Minibinder design against AER144Cp

The target is AER144Cp from Eremothecium, or possibly one domain of it.

Target sequence: MSDKGAGVRNGHARFGVLDVVRMAIGAGIGLWLLAKAGAWMGLQPRVSRDRGADLQPSQYWAEHGMEIPHVFTATELSQYSAGTGGTRPVLLAVLGHVYEVTRAPRLYGTKGPYRRFTGRDCSNLFGYAMWELGAMRAAACSSNVSNTTEVQLQRIRGWQRFYQERYPYVGVLV

Starting minibinder: NIIVIISKVIKDFLTDLEYFLFDYIQENSDDDDDEVEEILEIAGRFALEFKKIYDKLKDYLKSQ

Modelled complex:
Amino acid sequence: MSDKGAGVRNGHARFGVLDVVRMAIGAGIGLWLLAKAGAWMGLQPRVSRDRGADLQPSQYWAEHGMEIPHVFTATELSQYSAGTGGTRPVLLAVLGHVYEVTRAPRLYGTKGPYRRFTGRDCSNLFGYAMWELGAMRAAACSSNVSNTTEVQLQRIRGWQRFYQERYPYVGVLV
Amino acid sequence: NIIVIISKVIKDFLTDLEYFLFDYIQENSDDDDDEVEEILEIAGRFALEFKKIYDKLKDYLKSQ
């Protein structure tokens, strides 16, 4: 039998042409990112500039006679999920702290990829890295982080800080 | 050791990339919704390649 068959299928010594293209794309993207390292520092300050107005809770709470910070039950929080409609804000909780994410409908709206986080505390799911999206989508939402690794817990705490810096804080979940 | 420095740069970059993508997406709230999931999946594949490089560098350092 022909050892040439494995190496010369359709006249090519190896069928790694797609693999070579993928390595070149990865190397090119890597070089591009190294060149942009300083630009990312400049973009980071522009994007991360927080304002008091951006962190101010919406008027919904005052209009409904609710003081902020509010103490939510899980049942109460669930009434603020994406797609509940009307003037209700969209909420989520991280490590028992509740944030108003209404301003980011591309992420947390009715068609957003993070819609399932709304109206809930899915702290465990924030432990997954961006290359673990499949595992994150397969895992069940839980506020319990006792089964997470130390690396995952550090990620969860980082995300809680991310929300604290960018979204109105509206209360705690009990 | 330059390999230690490169490893730290890659780790810091991967952390910053996650937050940057979410900041960028939330600032563009009026754009088409169908693109967000594709952006996140492409970014995840891209980040995985850098994670693989990071892991190889760590394995090399342990072999010394």

All structures and binding changes described here are predictions from a computational model, and none is a measurement.

1. E18D+E38K is predicted to be very harmful. In the starting design, E18 on the binder's first helix lies against target M130 and W159, hydrogen bonds to the M130 backbone and forms a salt bridge with target R155. Binder E38, on the second helix, has no lasting contact with the target. The mutant cannot be placed on the target with confidence, so there are no new contacts to compare. Aspartate is a carbon shorter than glutamate and may hold its charge too near the nonpolar side chains, but the charge reversal at 38 could also be responsible. The starting design remains the incumbent, the best design so far and the base for the next mutant.

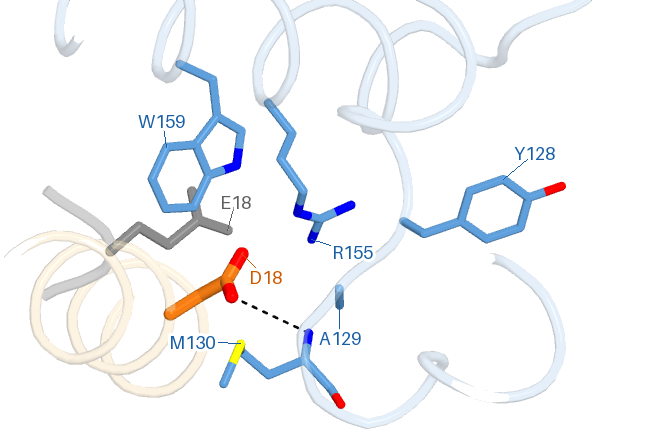
E18D near target M130, R155 and W159, with the old side chain in gray, the new one in orange and target residues in blue. The close-ups each come from a single predicted structure, whose polar contacts are dashed; the discussion ignores those that don't recur across predictions.

2. E41Q is computed to be neutral, and the incumbent stays. E41, on the binder's second helix, forms a salt bridge with target R137. Glutamine has a similar shape but no charge, and it only grazes target L133 and R137 as the binder shifts position. The salt bridge seems to add little, perhaps because water competes well for both charges.

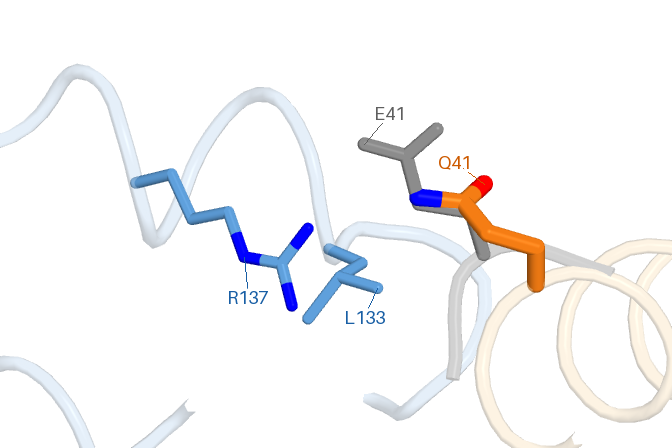
E41Q with target L133 and R137.

3. Y19W is predicted to be severely harmful and is dropped. Y19, on the binder's first helix, rests against target W159 and F162 and hydrogen bonds to the backbone of target G158. With tryptophan here, no reliable arrangement of the complex emerges. The indole is bulkier than the tyrosine ring and has no hydroxyl, so it probably cannot match both the packing and the hydrogen bond against this target helix.

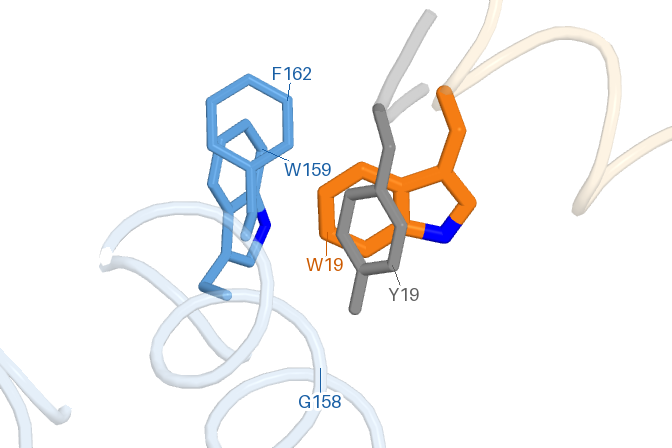
Y19W with target G158, W159 and F162.

4. D32L is computed to be unfavorable, leaving the incumbent in place. D32 sits in the loop between the binder's helices and hydrogen bonds to target R106 through its backbone, as L32 also does. Binder S29 gains packing and a backbone hydrogen bond with R106, while binder V36 loses its contact with that arginine. These exchanges do not clearly explain the result. Aspartate may be useful for shaping the turn into the second helix, or for putting negative charge near R106.

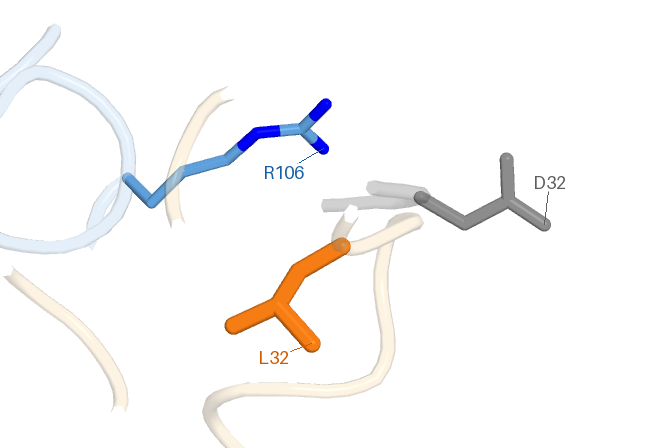
D32L beside target R106, with the old binder laid onto the new pose.

5. The swap F22V is predicted to be harmful and is not kept. From the binder's first helix, F22 reaches into a hydrophobic pocket formed by target L107, Y114, W159 and F162. Valine still touches W159 and F162 but falls short of L107 and Y114. Although it is also nonpolar, it probably leaves part of the pocket empty. As a beta-branched residue, it is also a poorer helix former.

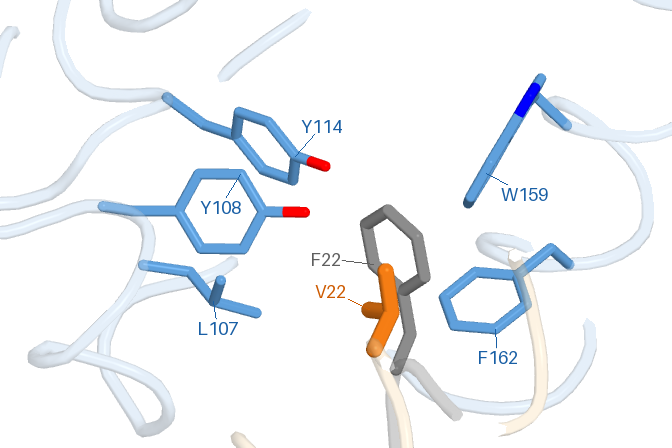
F22V among target L107, Y108, Y114, W159 and F162.

6. Q26E+D31L is predicted to be helpful and becomes the incumbent. Q26, near the end of the binder's first helix, lies against target A104 and Y167 and hydrogen bonds to Y167. E26 keeps the A104 contact and turns to target R103, packing against it and forming a salt bridge. In the binder's loop, D31 only brushes target R106, whereas L31 makes a backbone hydrogen bond to it. An acid suits this arginine-rich part of the target, and the loop may also be better seated. Either swap or both could account for the gain.

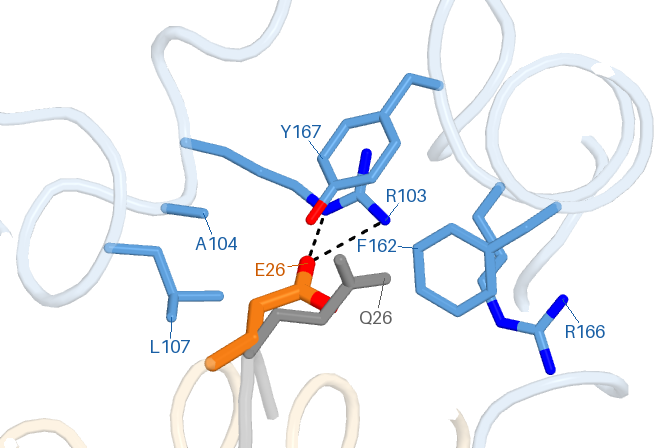
Q26E with target R103, A104, L107, F162, R166 and Y167.

7. L31D+K51E is computed to be strongly unfavorable, so the incumbent is unchanged. Back in the binder's loop, D31 keeps the backbone hydrogen bond to target R106. On the second helix, K51 lies against target W131, and E51 does too, but it brings a negative charge close to target E132. Binder L17 and A47 lose contact with target M130, while binder A43 gains it. Repulsion from E132 is a plausible cause, as is the loss of lysine, whose long chain and positive tip suit a tryptophan ring. The reversion at 31 may contribute as well.

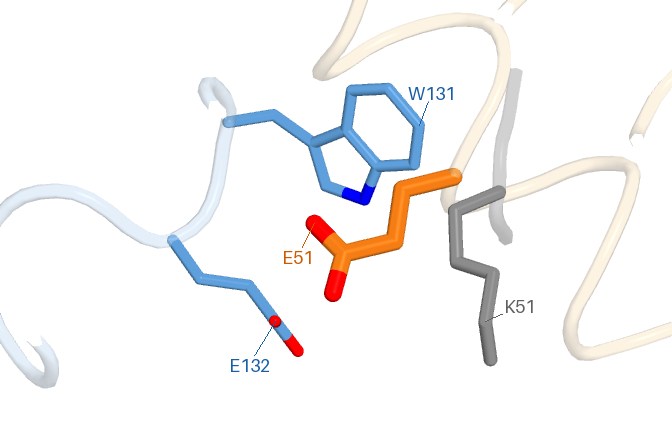
K51E next to target W131 and E132.

8. F13D+N28Y is predicted to be harmful and is set aside. F13, on the binder's first helix, packs against target W32, and D13 makes no stable contact. In the binder's loop, N28 only skims target R106, while Y28 lies against target L43, Q44 and P45. The binder moves: its F20 meets target A35, and the backbone hydrogen bond to R106 from binder L31 gives way to one from binder I25. Trading an aromatic contact for a charge may be costly, or the tyrosine may pull the loop out of place. The pair does not separate these possibilities.

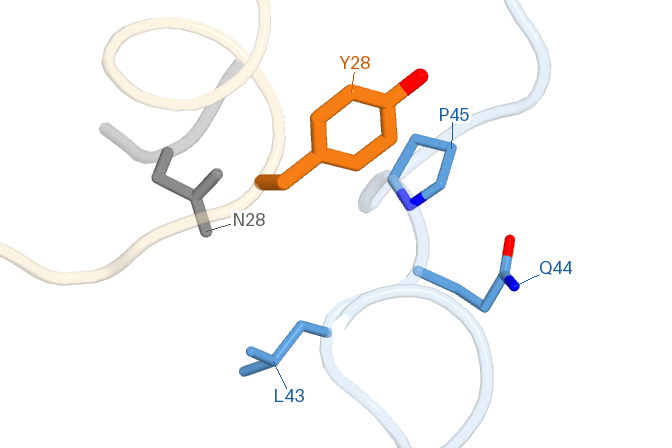
N28Y with target L43, Q44 and P45, with the old binder laid onto the new pose.

9. The mutant L31Q+L57V is computed to be unfavorable, and the incumbent holds. Q31 preserves the binder loop's backbone hydrogen bond to target R106. Position 57, late in the binder's second helix, has no persistent target contact as either leucine or valine. The contacts therefore offer no explanation. Valine may weaken the helix or the binder's own packing, or the loop may do better with leucine. Both mutants that replace L31 fare worse, but each carries another swap.

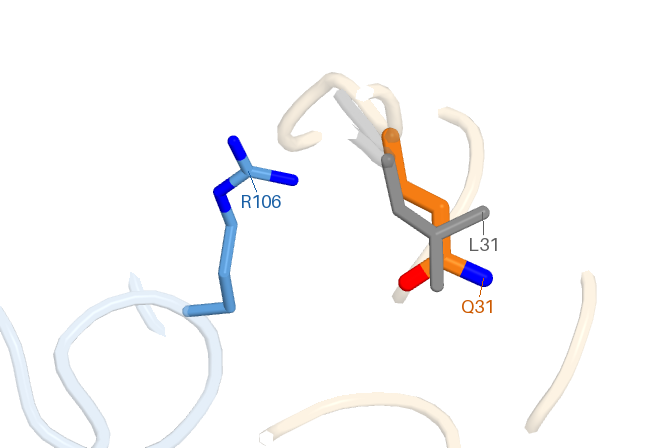
L31Q beside target R106.

10. A47S is predicted to be harmless, with no gain, and is not carried forward. A47, on the binder's second helix, touches target M130 and W131, and serine keeps only the W131 contact. Elsewhere, binder E26 picks up a salt bridge with target R49. The position appears to tolerate a small polar side chain, although the new salt bridge could be masking a small loss.

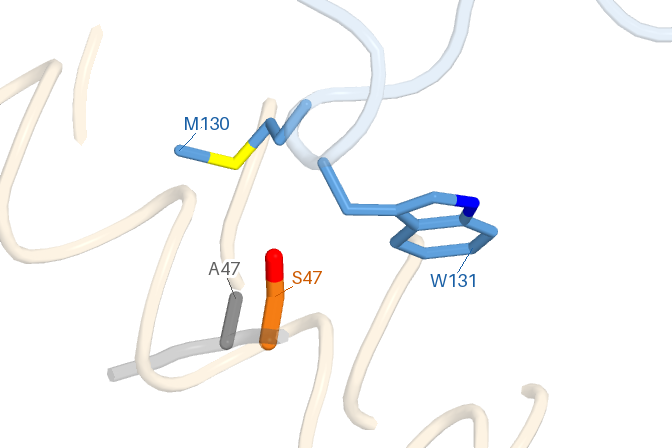
A47S with target M130 and W131.

11. For D16S the computed effect is neutral, and the incumbent keeps its aspartate. D16, on the binder's first helix, forms a salt bridge with target K36, whereas serine has no regular partner on the target. As with E41Q, a charge pair disappears at no evident cost, which suggests that this one is peripheral to the interface.

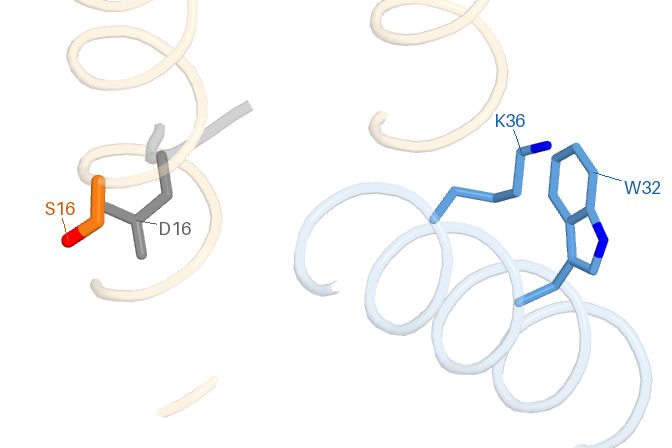
D16S near target W32 and K36.

12. E18L is computed to be favorable and takes over as the incumbent. Binder E18 lies against target M130 and W159 and pairs with target R155. Leucine gives up the salt bridge but keeps the packing, and binder L14, a helical turn away, now reaches M130 too. The likely reason is that methionine and tryptophan make a better neighborhood for a hydrocarbon than for a carboxylate. Partly burying the acid strips away water, a cost that the bridge to R155 may not repay.

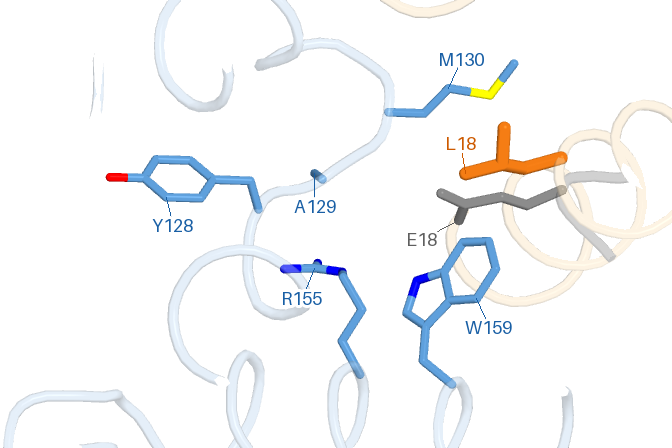
E18L with target Y128, A129, M130, R155 and W159.

13. L18P is predicted to be helpful, and this mutant is the new incumbent. Proline touches the same target residues as leucine, M130 and W159, but the binder settles differently. Its Y19 now packs against target G158, its L14 and L17 leave M130, and its D16 loses the salt bridge with target K36. Proline lacks a backbone NH and usually disrupts a helix, so the contacts give only a partial explanation. Its compact nonpolar ring, perhaps with a slight bend in the helix, may let Y19 sit closer to the target.

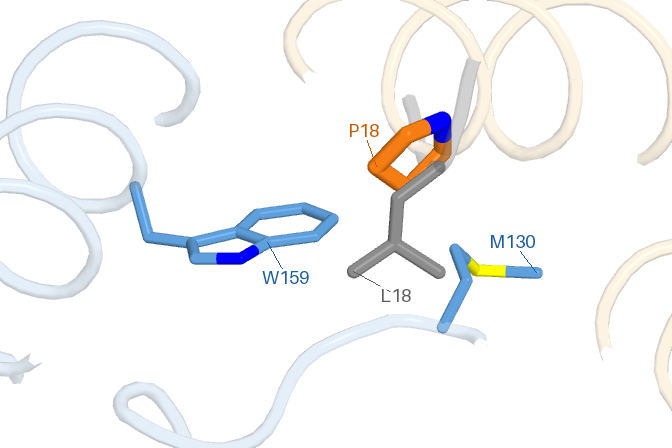
L18P against target M130 and W159.

14. V9F+F46V is computed to make no real difference and is not adopted. V9, early in the binder's first helix, has no sustained target contact, and F9 just brushes target L31. On the second helix, F46 grazes target I25 and V46 grazes target L33. The binder shifts so that its L21 meets target M130 and its A47 meets M130 and W131, while its P18 leaves M130. Hydrophobic contact seems to be redistributed without a net benefit.

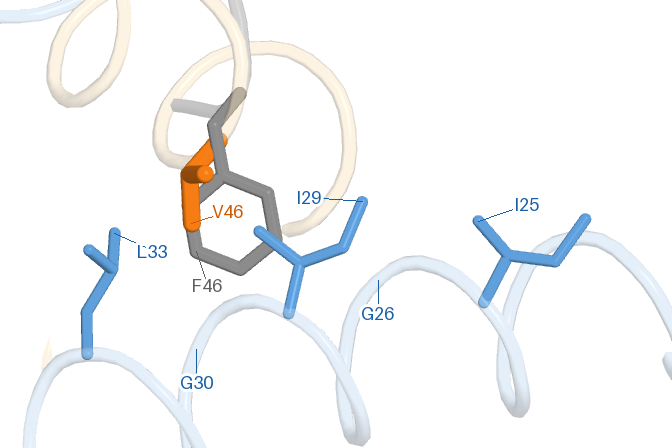
F46V with target I25, G26, I29, G30 and L33.

15. On its own, V9F is predicted to be harmless but no improvement, so the incumbent stands. The binder's position shifts, yet neither valine nor phenylalanine holds a contact with the target. A larger hydrophobic side chain presumably adds little where it has no target surface to cover.

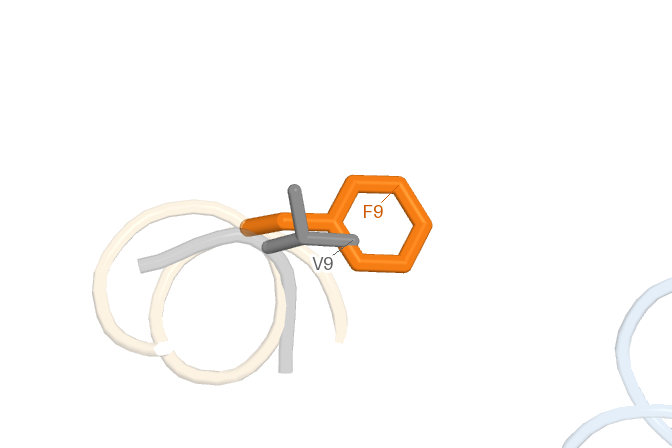
V9F, with no target residue close enough to be drawn.

16. F46V alone is computed to be neutral and is not kept. Where binder F46 only grazes target I25, V46 packs against target I29 and L33. The binder shifts again, with its L21 gaining target M130, its A47 gaining M130 and W131, and its P18 losing M130. These exchanges match those of mutant 14, so F46V is enough to produce them. The new packing may simply offset what the larger ring provides.

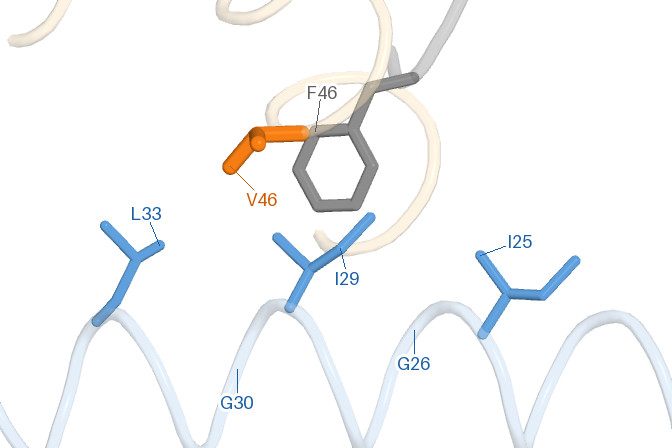
F46V as a single swap, with target I25, G26, I29, G30 and L33.

17. I25Q is predicted to be highly harmful, and the incumbent is retained. Binder I25, near the end of the first helix, packs against target R106 and L107. Glutamine keeps L107 and both touches and hydrogen bonds to target Y114, but the binder is displaced. Binder F22 loses target L107, binder L40 loses target P113 and binder L14 loses target W131. New contacts from binder L21 to target M130 and binder A47 to W131 evidently do not compensate. A polar amide beside the F22 pocket probably unsettles the hydrophobic packing by more than its hydrogen bond is worth.

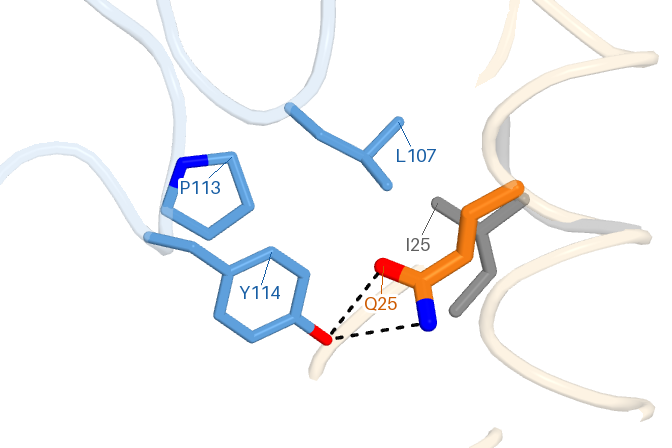
I25Q with target L107, P113 and Y114, with the old binder laid onto the new pose.

18. The predicted effect of I53L is neutral, and the incumbent stays. I53, on the binder's second helix, has no consistent target contact, while leucine reaches target M23. The swap keeps the same size and hydrophobicity, and the added contact, away from the main site, appears to matter little.

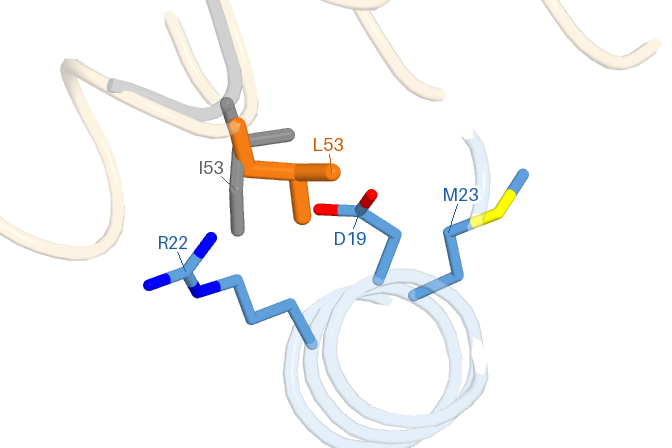
I53L near target D19, R22 and M23.

The best design overall is mutant 13, which differs from the start by E18P+Q26E+D31L. It is predicted to bind far better than the starting design, and its interface is modelled with confidence.

Final minibinder: NIIVIISKVIKDFLTDLPYFLFDYIEENSDLDDDEVEEILEIAGRFALEFKKIYDKLKDYLKSQ

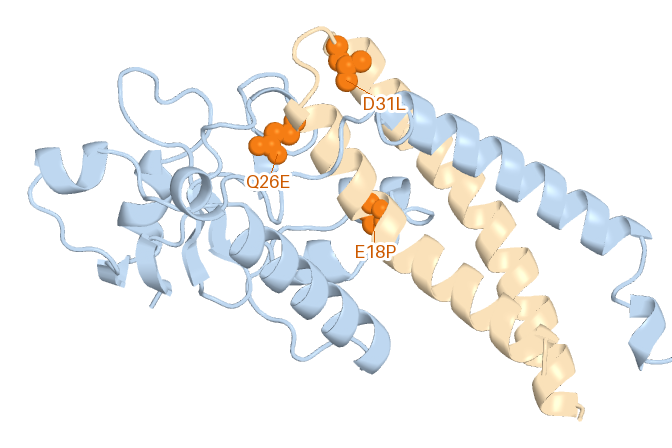
The whole final complex, with the target in pale blue, the binder in pale orange and the side chains that differ from the start as orange spheres.

The predictions favor a binder whose first helix lays well-fitted nonpolar and aromatic side chains on this target. Binder position 22 does best with a large ring, phenylalanine, spanning target L107, Y108, Y114, W159 and F162. Position 19 favors tyrosine, which lies against target W159 and F162 and hydrogen bonds to the G158 backbone. Position 25 favors hydrophobic isoleucine against target R106 and L107. Position 18, facing target M130 and W159, prefers a nonpolar residue to glutamate, with proline ahead of leucine, although proline should not be assumed to suit other helical sites.

Around this core, the best design pairs binder E26 with target R103 and binder D23 with target R166, and its loop offers backbone hydrogen bonds to target R106 from S29 and L31. E26 and L31 are supported as a pair, and aspartate is favored over leucine at 32. Binder L14, L48 and K51 cover target W131, and binder V36 and L40 cover target P113, though none of these is tested by a single swap.

The predictions argue against shrinking F22, enlarging Y19 to tryptophan or making binder position 25 polar. Less certainly, they also argue against an acid at 51, close to target E132. The salt bridges from binder positions 16 and 41 appear dispensable, and the hydrophobic swaps at 9, 46 and 53 bring no computed gain.